Nanobody substitutions against a DNA-binding protein from Bacilli

The target was a DNA-binding protein from Bacilli, or possibly one domain of it. Its site combined a largely hydrophobic helical stretch with loops bearing leucines, prolines and several polar residues.

Target sequence: MKFELEASDLEKITNDVIANVSAALIPKIEEMFMVISSQDELLTKKQVYENILKCTAATADELYFNRPDFPTLDLPSLPGVPRQHKRYSRKAVEAWIAANTKGRP

Starting nanobody: QVQLVESGGGLVQAGGSLRLSCAASRSDFRIVDMGWYRQAPGKQRELVADILRNGGATYADSVKGRFTIARDNAKNTAYLQMNSLKPEDTAVYYCNAIVYRGSLTALWGQGTQVTVSS

In silico complex, binder last:
């Protein structure tokens, strides 16, 4: 009898691969967040609008924070910790500003 | 192993002040946030204030202007100065730190009672 893979064997192998990849990725995502936070500067909303955007909170909400493409950084949900205020990567905000600014000659 | 050591609670009259301290027993990879939560009887635990390594602080609306959070990164210590205390501030205050030690985890202090009498 020739060696053959049945559809159920392929589905099982596929499901096992998906589970193993998912289990490996979650810790990597958390590790990448920690690397970013150590090589970057995390900012509060106030630090973003005062120090980078240089505008009022109301103006920043209207023109920047409410845009779906404005970068934010949420911490993962942690057991026993109420939802935290949003955090911002300085590098991501500055890159967003650069990408959304017309160049000068 | 990182532990949070709290101090500074107690009984005070309305209008008085208290200063809470929270020290991490050793440094870890990185302490991301430090802060305080409080829980009054029959209420949910709520954020009071937190602070980033760069000094960026966030406050609950109910304490803005009265409480000040500060952080000494060299000592891995946060301080909460509580001024103009009201009876509504009566709660158990818990120090919290968000740390990375192979994964993100929350560390909690033992809690310290703050009681504000009228």

All structures here were modeled, so read every binding effect as a prediction rather than a measurement. Numbering runs sequentially along each chain and follows no antibody scheme.

At the start, the binder's D33 and D50 both formed salt bridges with target R87. In CDR2, L52 lay against the target's L42 to T44 and R87, N54 made hydrogen bonds nearby, and T58 touched target H85. CDR3 reached the target's F33, M34 and P76, while the framework met its V81, P82, Q84 and H85. Each round was built on the best design so far, which I'll call the parent.

In round 1, I98F seemed to favor complex formation in the model. The isoleucine in CDR3 had only grazed target L78, whereas the phenylalanine rested against L75, P76 and L78. The pose shifted, bringing binder Y37 onto target L78 and taking binder L52 off target R87. The larger ring probably filled a hydrophobic patch more completely, and it was kept.

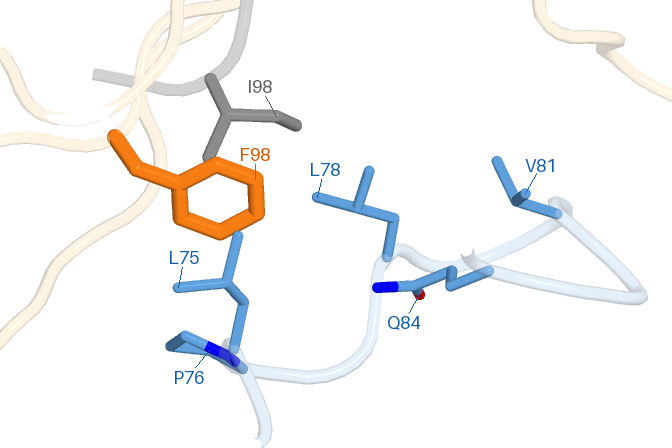
I98F near target L75, P76 and L78, with the old side chain in gray, the new one in orange and target residues in blue. Only one of the repeated predictions is pictured each time, with dashes for its possible hydrogen bonds; the description keeps to bonds found in a majority of the models.

Swapped into the parent in round 2, D33I boosted predicted binding. This CDR1 position gave up its salt bridge to target R87 and packed against target L42 and L75 instead. With binder D50 still pairing with the arginine, covering two leucines was plausibly worth more than a second charge. The parent now carried I98F+D33I.

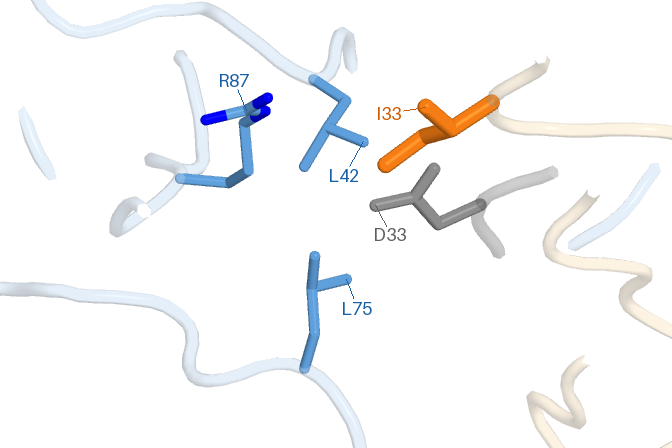
D33I with target L42, L75 and R87.

In round 3, I33M+D50F+G56K was strongly detrimental to predicted binding, and the model could not place the nanobody confidently. The set removed the remaining salt bridge to target R87, altered the side chain covering target L42 and L75, and put a lysine beside target T44 and Q47. Losing the salt bridge is a reasonable suspect, but no change was tested alone. The parent stayed.

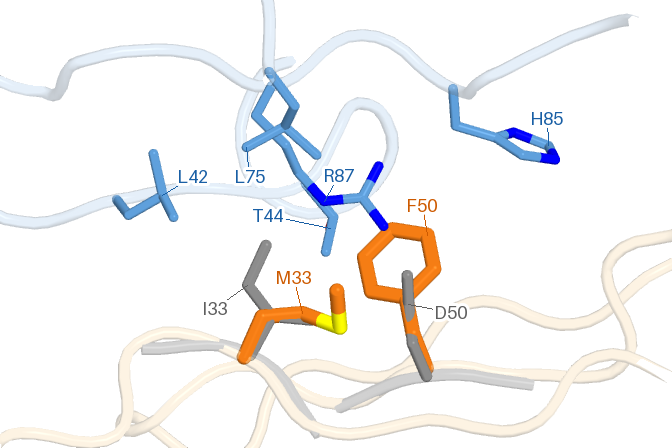
D50F and I33M overlaid on the parent's pose, with target L42, T44, L75, H85 and R87.

Round 4 tried T58R, which appeared to disfavor the modeled complex heavily and was dropped. The threonine had sat against target H85, and the arginine variant had no reliable pose. A long, positive side chain may be a poor neighbor for the target's H85, K86 and R87.

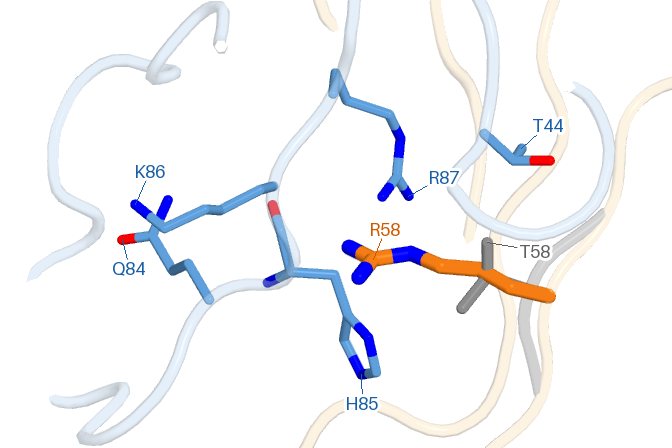
T58R overlaid on the parent's pose, with target T44, H85, K86 and R87.

In round 5, L104Q sharply impaired predicted binding and was rejected. Both side chains touched target P76, so the contacts alone did not explain the drop. One possibility is that the amide paid a price for shedding water in nonpolar surroundings.

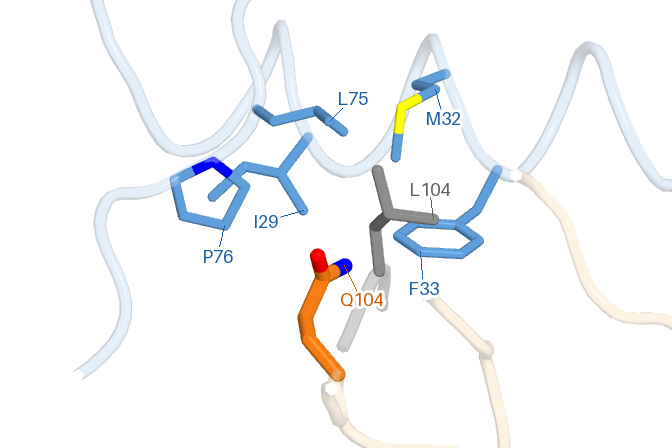
L104Q with target M32, F33, L75 and P76.

For round 6, N54Y+Y100K+L104Q was predicted to be highly detrimental, and it too was discarded. In the parent, N54 had hydrogen-bonded to target E41, Q47 and the L42 backbone, and Y100 had leaned on target I36. The variant's placement was uncertain. Since L104Q alone had already done so poorly, little could be learned about the other two.

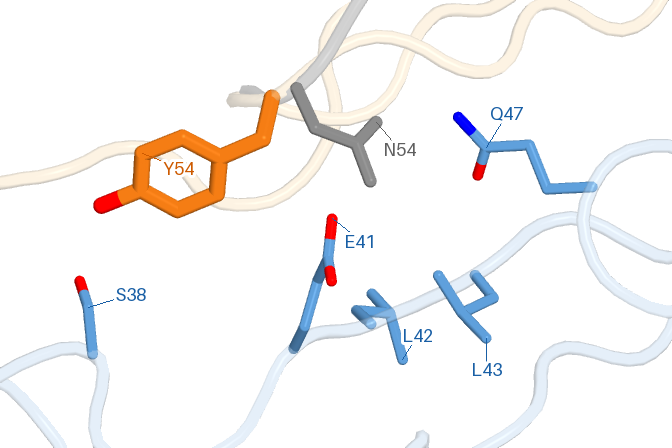
N54Y overlaid on the parent's pose, with target E41, L42 and Q47.

In round 7, N54Y+Y100N+L104W seemed to disfavor modeled complex formation strongly, and no dependable pose emerged. Bulky rings replaced the CDR2 asparagine and the leucine on target P76, while a small polar residue replaced the ring on target I36. Crowding or lost hydrophobic contact could have been responsible, and none of the three was kept.

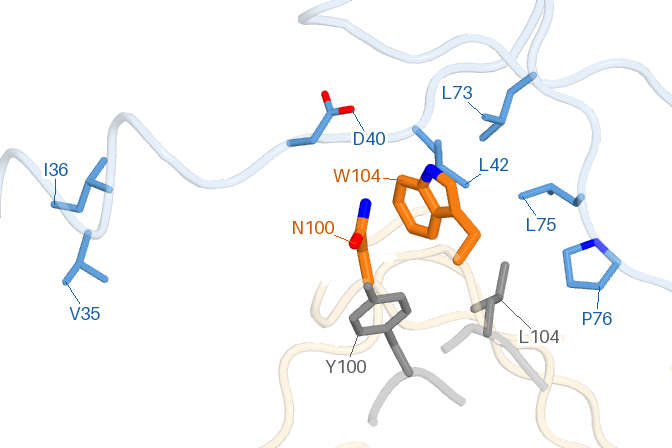
L104W and Y100N with target I36, L42, L75 and P76.

The reversion F98I in round 8 did not appreciably alter predicted binding. Isoleucine held on to target L78 but lost L75 and P76. Elsewhere, binder Y37 moved from target L78 to P82, binder L52 regained target R87, and binder I33 left target L42. These rearrangements may have offset one another in this background. The parent retained F98.

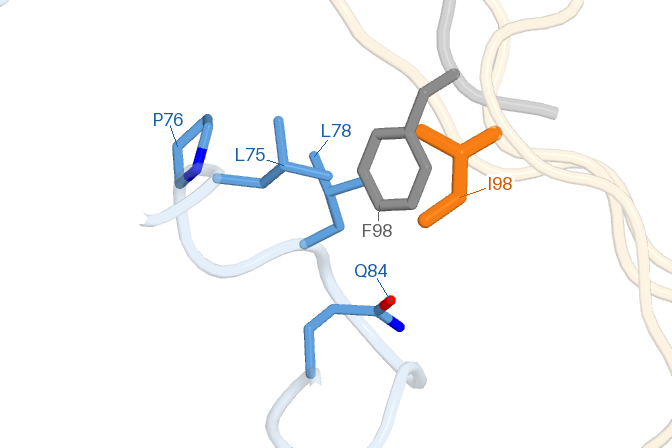
F98I with target L75, P76 and L78.

In round 9, F98L was detrimental to computed binding and was set aside. Leucine only brushed target L75 and L78, although binder L104 picked up target I36. Because isoleucine had just been tolerated, shape probably mattered here as well as size.

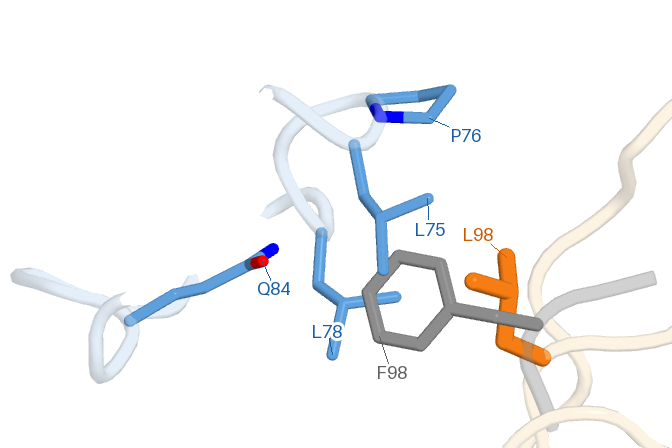
F98L with target L75, P76 and L78.

Round 10 brought N54L+F98Y+L104Y, which appeared to disfavor the modeled complex. Binder Y98 hydrogen-bonded to the backbone of target P76 but no longer packed on L78, and binder Y104 reached target D40, L42, L73 and L75. Binder L54 lost the asparagine's side-chain hydrogen bonds, though its backbone bonded to target Q47. The pose shifted, and binder R30 left target I36 and S38 for a salt bridge with E41. These new polar contacts evidently did not make up for what was lost, and the parent was unchanged.

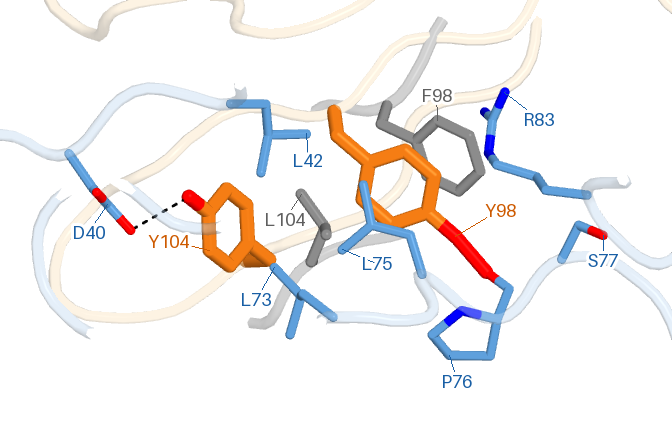
L104Y and F98Y with target D40, L42, L73, L75 and P76.

In round 11, G55T impaired predicted binding and was not kept. The glycine had been just within reach of target Q47, and the threonine made no lasting contact. The cause may have been internal to CDR2, since glycine allows backbone angles that a beta-branched residue resists.

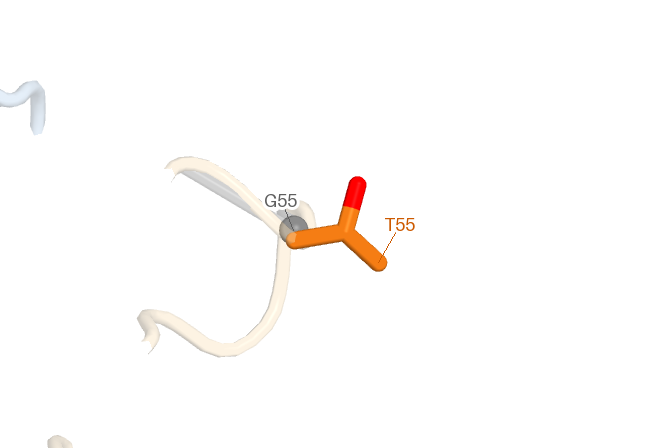
G55T, with no target residue near enough to be drawn.

For predicted binding, R30I+T58I+F98I in round 12 was about neutral, so the parent stood. Binder I30 still touched target I36 but lacked the arginine's hydrogen bonds to the I36 backbone and S38. Binder I58 added target T44 to its H85 contact, while binder I98 again reached only target L78. Gains and losses may have canceled.

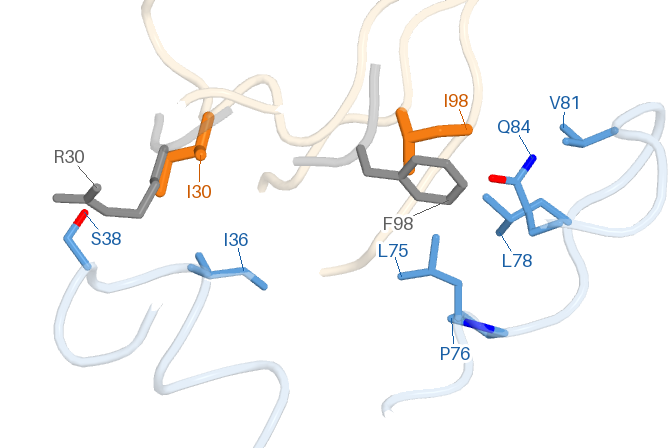
F98I and R30I with target I36, S38, L75, P76 and L78.

In round 13, R30I+T58I+V99I seemed to leave the modeled complex about as favorable as before, and was not adopted. This time binder I30 had no steady contact, and position 99 had none before or after. Binder I58 again met target T44 and H85. Position 58 thus appeared to accept a compact hydrophobic residue, at least alongside these other changes.

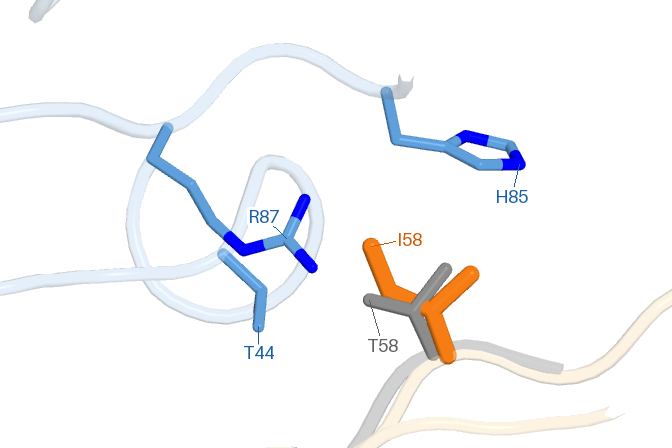
T58I with target T44, H85 and R87.

R30N, in round 14, made no real difference to predicted binding. Asparagine preserved the hydrogen bond to the backbone of target I36 but lost the packing there and the bond to S38. R30 stayed, although the last three rounds suggested that its charge and reach contributed little.

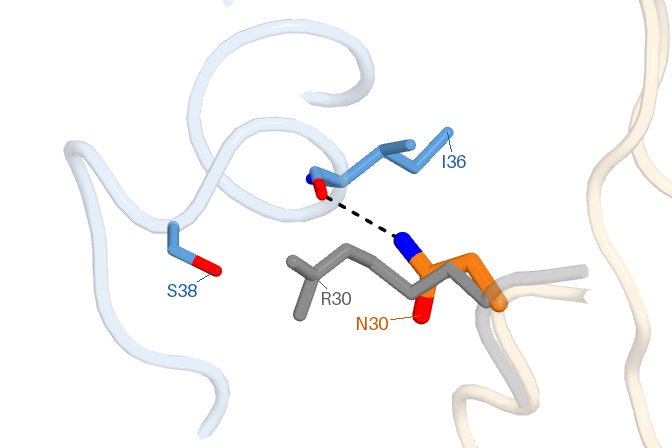
R30N with target I36 and S38.

In round 15, R53I+N54G+L104V was beneficial for predicted binding. Binder I53 packed on target L42, where the arginine had made no steady contact, and G54 gave up the asparagine's hydrogen bonds. Binder V104 kept target P76 and added M32, which the binder's V32 and Y100 now touched too. The smaller residues may have let hydrophobic surfaces settle closer together, but no single substitution could be credited. All three joined the parent.

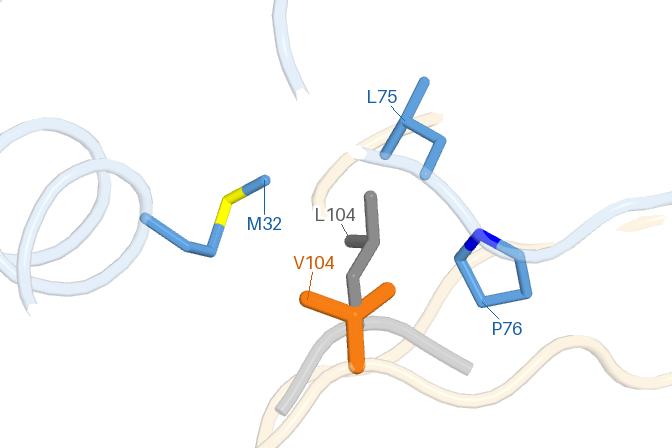
L104V with target M32, L75 and P76.

Round 16 tested G56D, which seemed to disfavor complex formation in the model and was dropped. Where glycine had skimmed target T44 and Q47, aspartate packed on Q47 and hydrogen-bonded to it. However, binder I53 lost target L42 and binder T58 lost target H85, so the new bond may have come at the expense of the loop's overall fit.

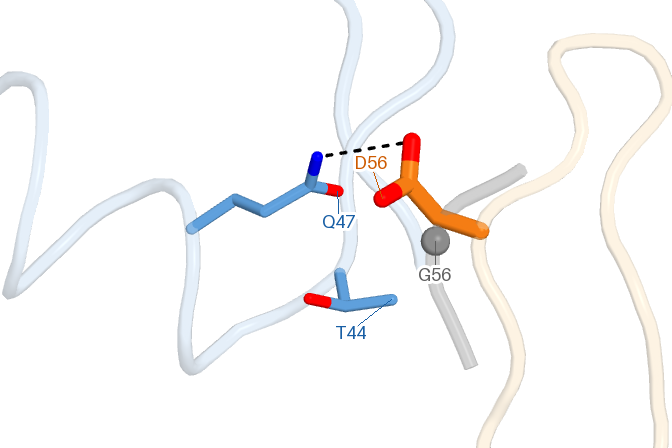
G56D with target T44 and Q47.

Swapped in for round 17, F98I+V104L+T105S severely impaired predicted binding. Binder I98 lost target L75 and P76, and binder L104 and V32 both came away from target M32. Position 105 merely traded a faint contact with target P76 for one with L78. Hydrophobic packing thinned in several places at once, and the parent was retained.

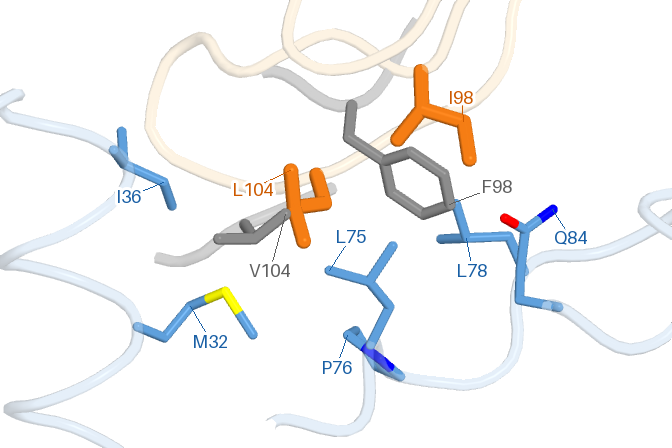
F98I and V104L with target M32, L75, P76 and L78.

In round 18, F98I alone was strongly detrimental to predicted binding. Again isoleucine reached only target L78, while binder I33 and I53 both lost target L42 and binder L47 lost target H85. The same substitution had been neutral in round 8, which suggests that the interface had come to depend on the ring after round 15. F98 remained.

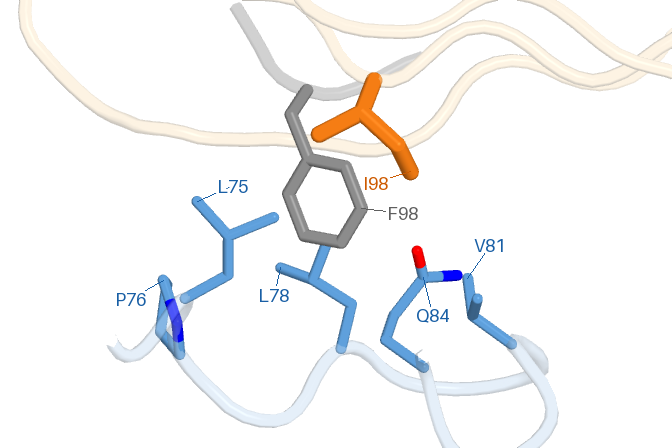
F98I with target L75, P76, L78 and V81.

In round 19, V32L appeared to leave modeled complex formation essentially unaffected. The valine had packed on target M32, whereas leucine only grazed M32, I36 and L42. Binder I53 lost target L42 and binder Y100 lost target M32, so the extra bulk brought no evident advantage, and V32 was kept.

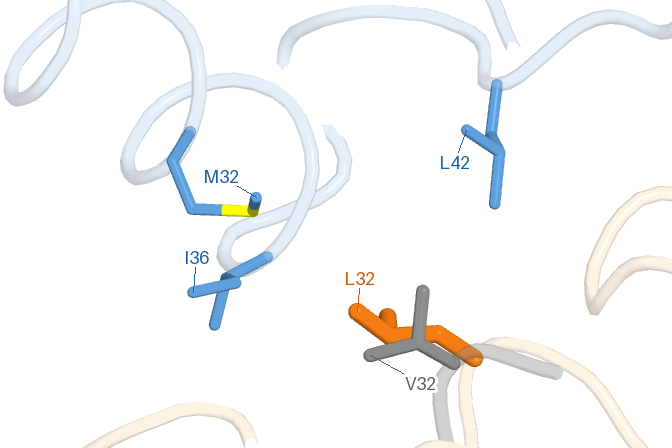
V32L with target M32, I36 and L42.

The best design overall was the one from round 15, carrying D33I+R53I+N54G+I98F+L104V. Its predicted binding was far better than the starting nanobody's, and its interface was modeled with confidence.

Final sequence: QVQLVESGGGLVQAGGSLRLSCAASRSDFRIVIMGWYRQAPGKQRELVADILIGGGATYADSVKGRFTIARDNAKNTAYLQMNSLKPEDTAVYYCNAFVYRGSVTALWGQGTQVTVSS

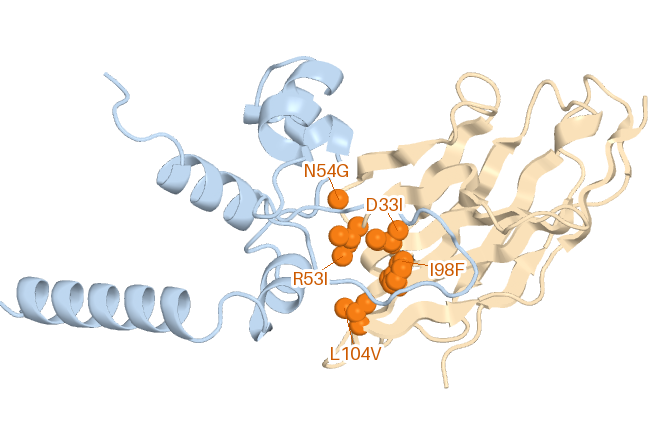
The final complex, with the target in pale blue, the binder in pale orange and side chains that differ from the start as orange spheres.

Taken together, the predictions favored close hydrophobic packing around one retained salt bridge. On the binder, that meant phenylalanine at 98 against target L75, P76 and L78, and isoleucine at 33 against target L42. The best design also had I53 on target L42, glycine at 54 and a compact V104 on target M32 and P76, though these were supported as a group. Binder V32 and Y100 helped cover target M32, while framework Y37 and W108 covered target L78 and V81. Binder D50 paired with target R87, flanked by L52 and by T58 on target H85, but its own contribution was never isolated.

The predictions argued against arginine at binder position 58, glutamine at 104, leucine at 98, and replacing the glycines at 55 and 56 with threonine and aspartate, respectively. They also disfavored isoleucine at 98 once the round 15 changes were in place. Position 30 was forgiving, and an added hydrogen bond was no guarantee of better predicted binding when packing was lost elsewhere.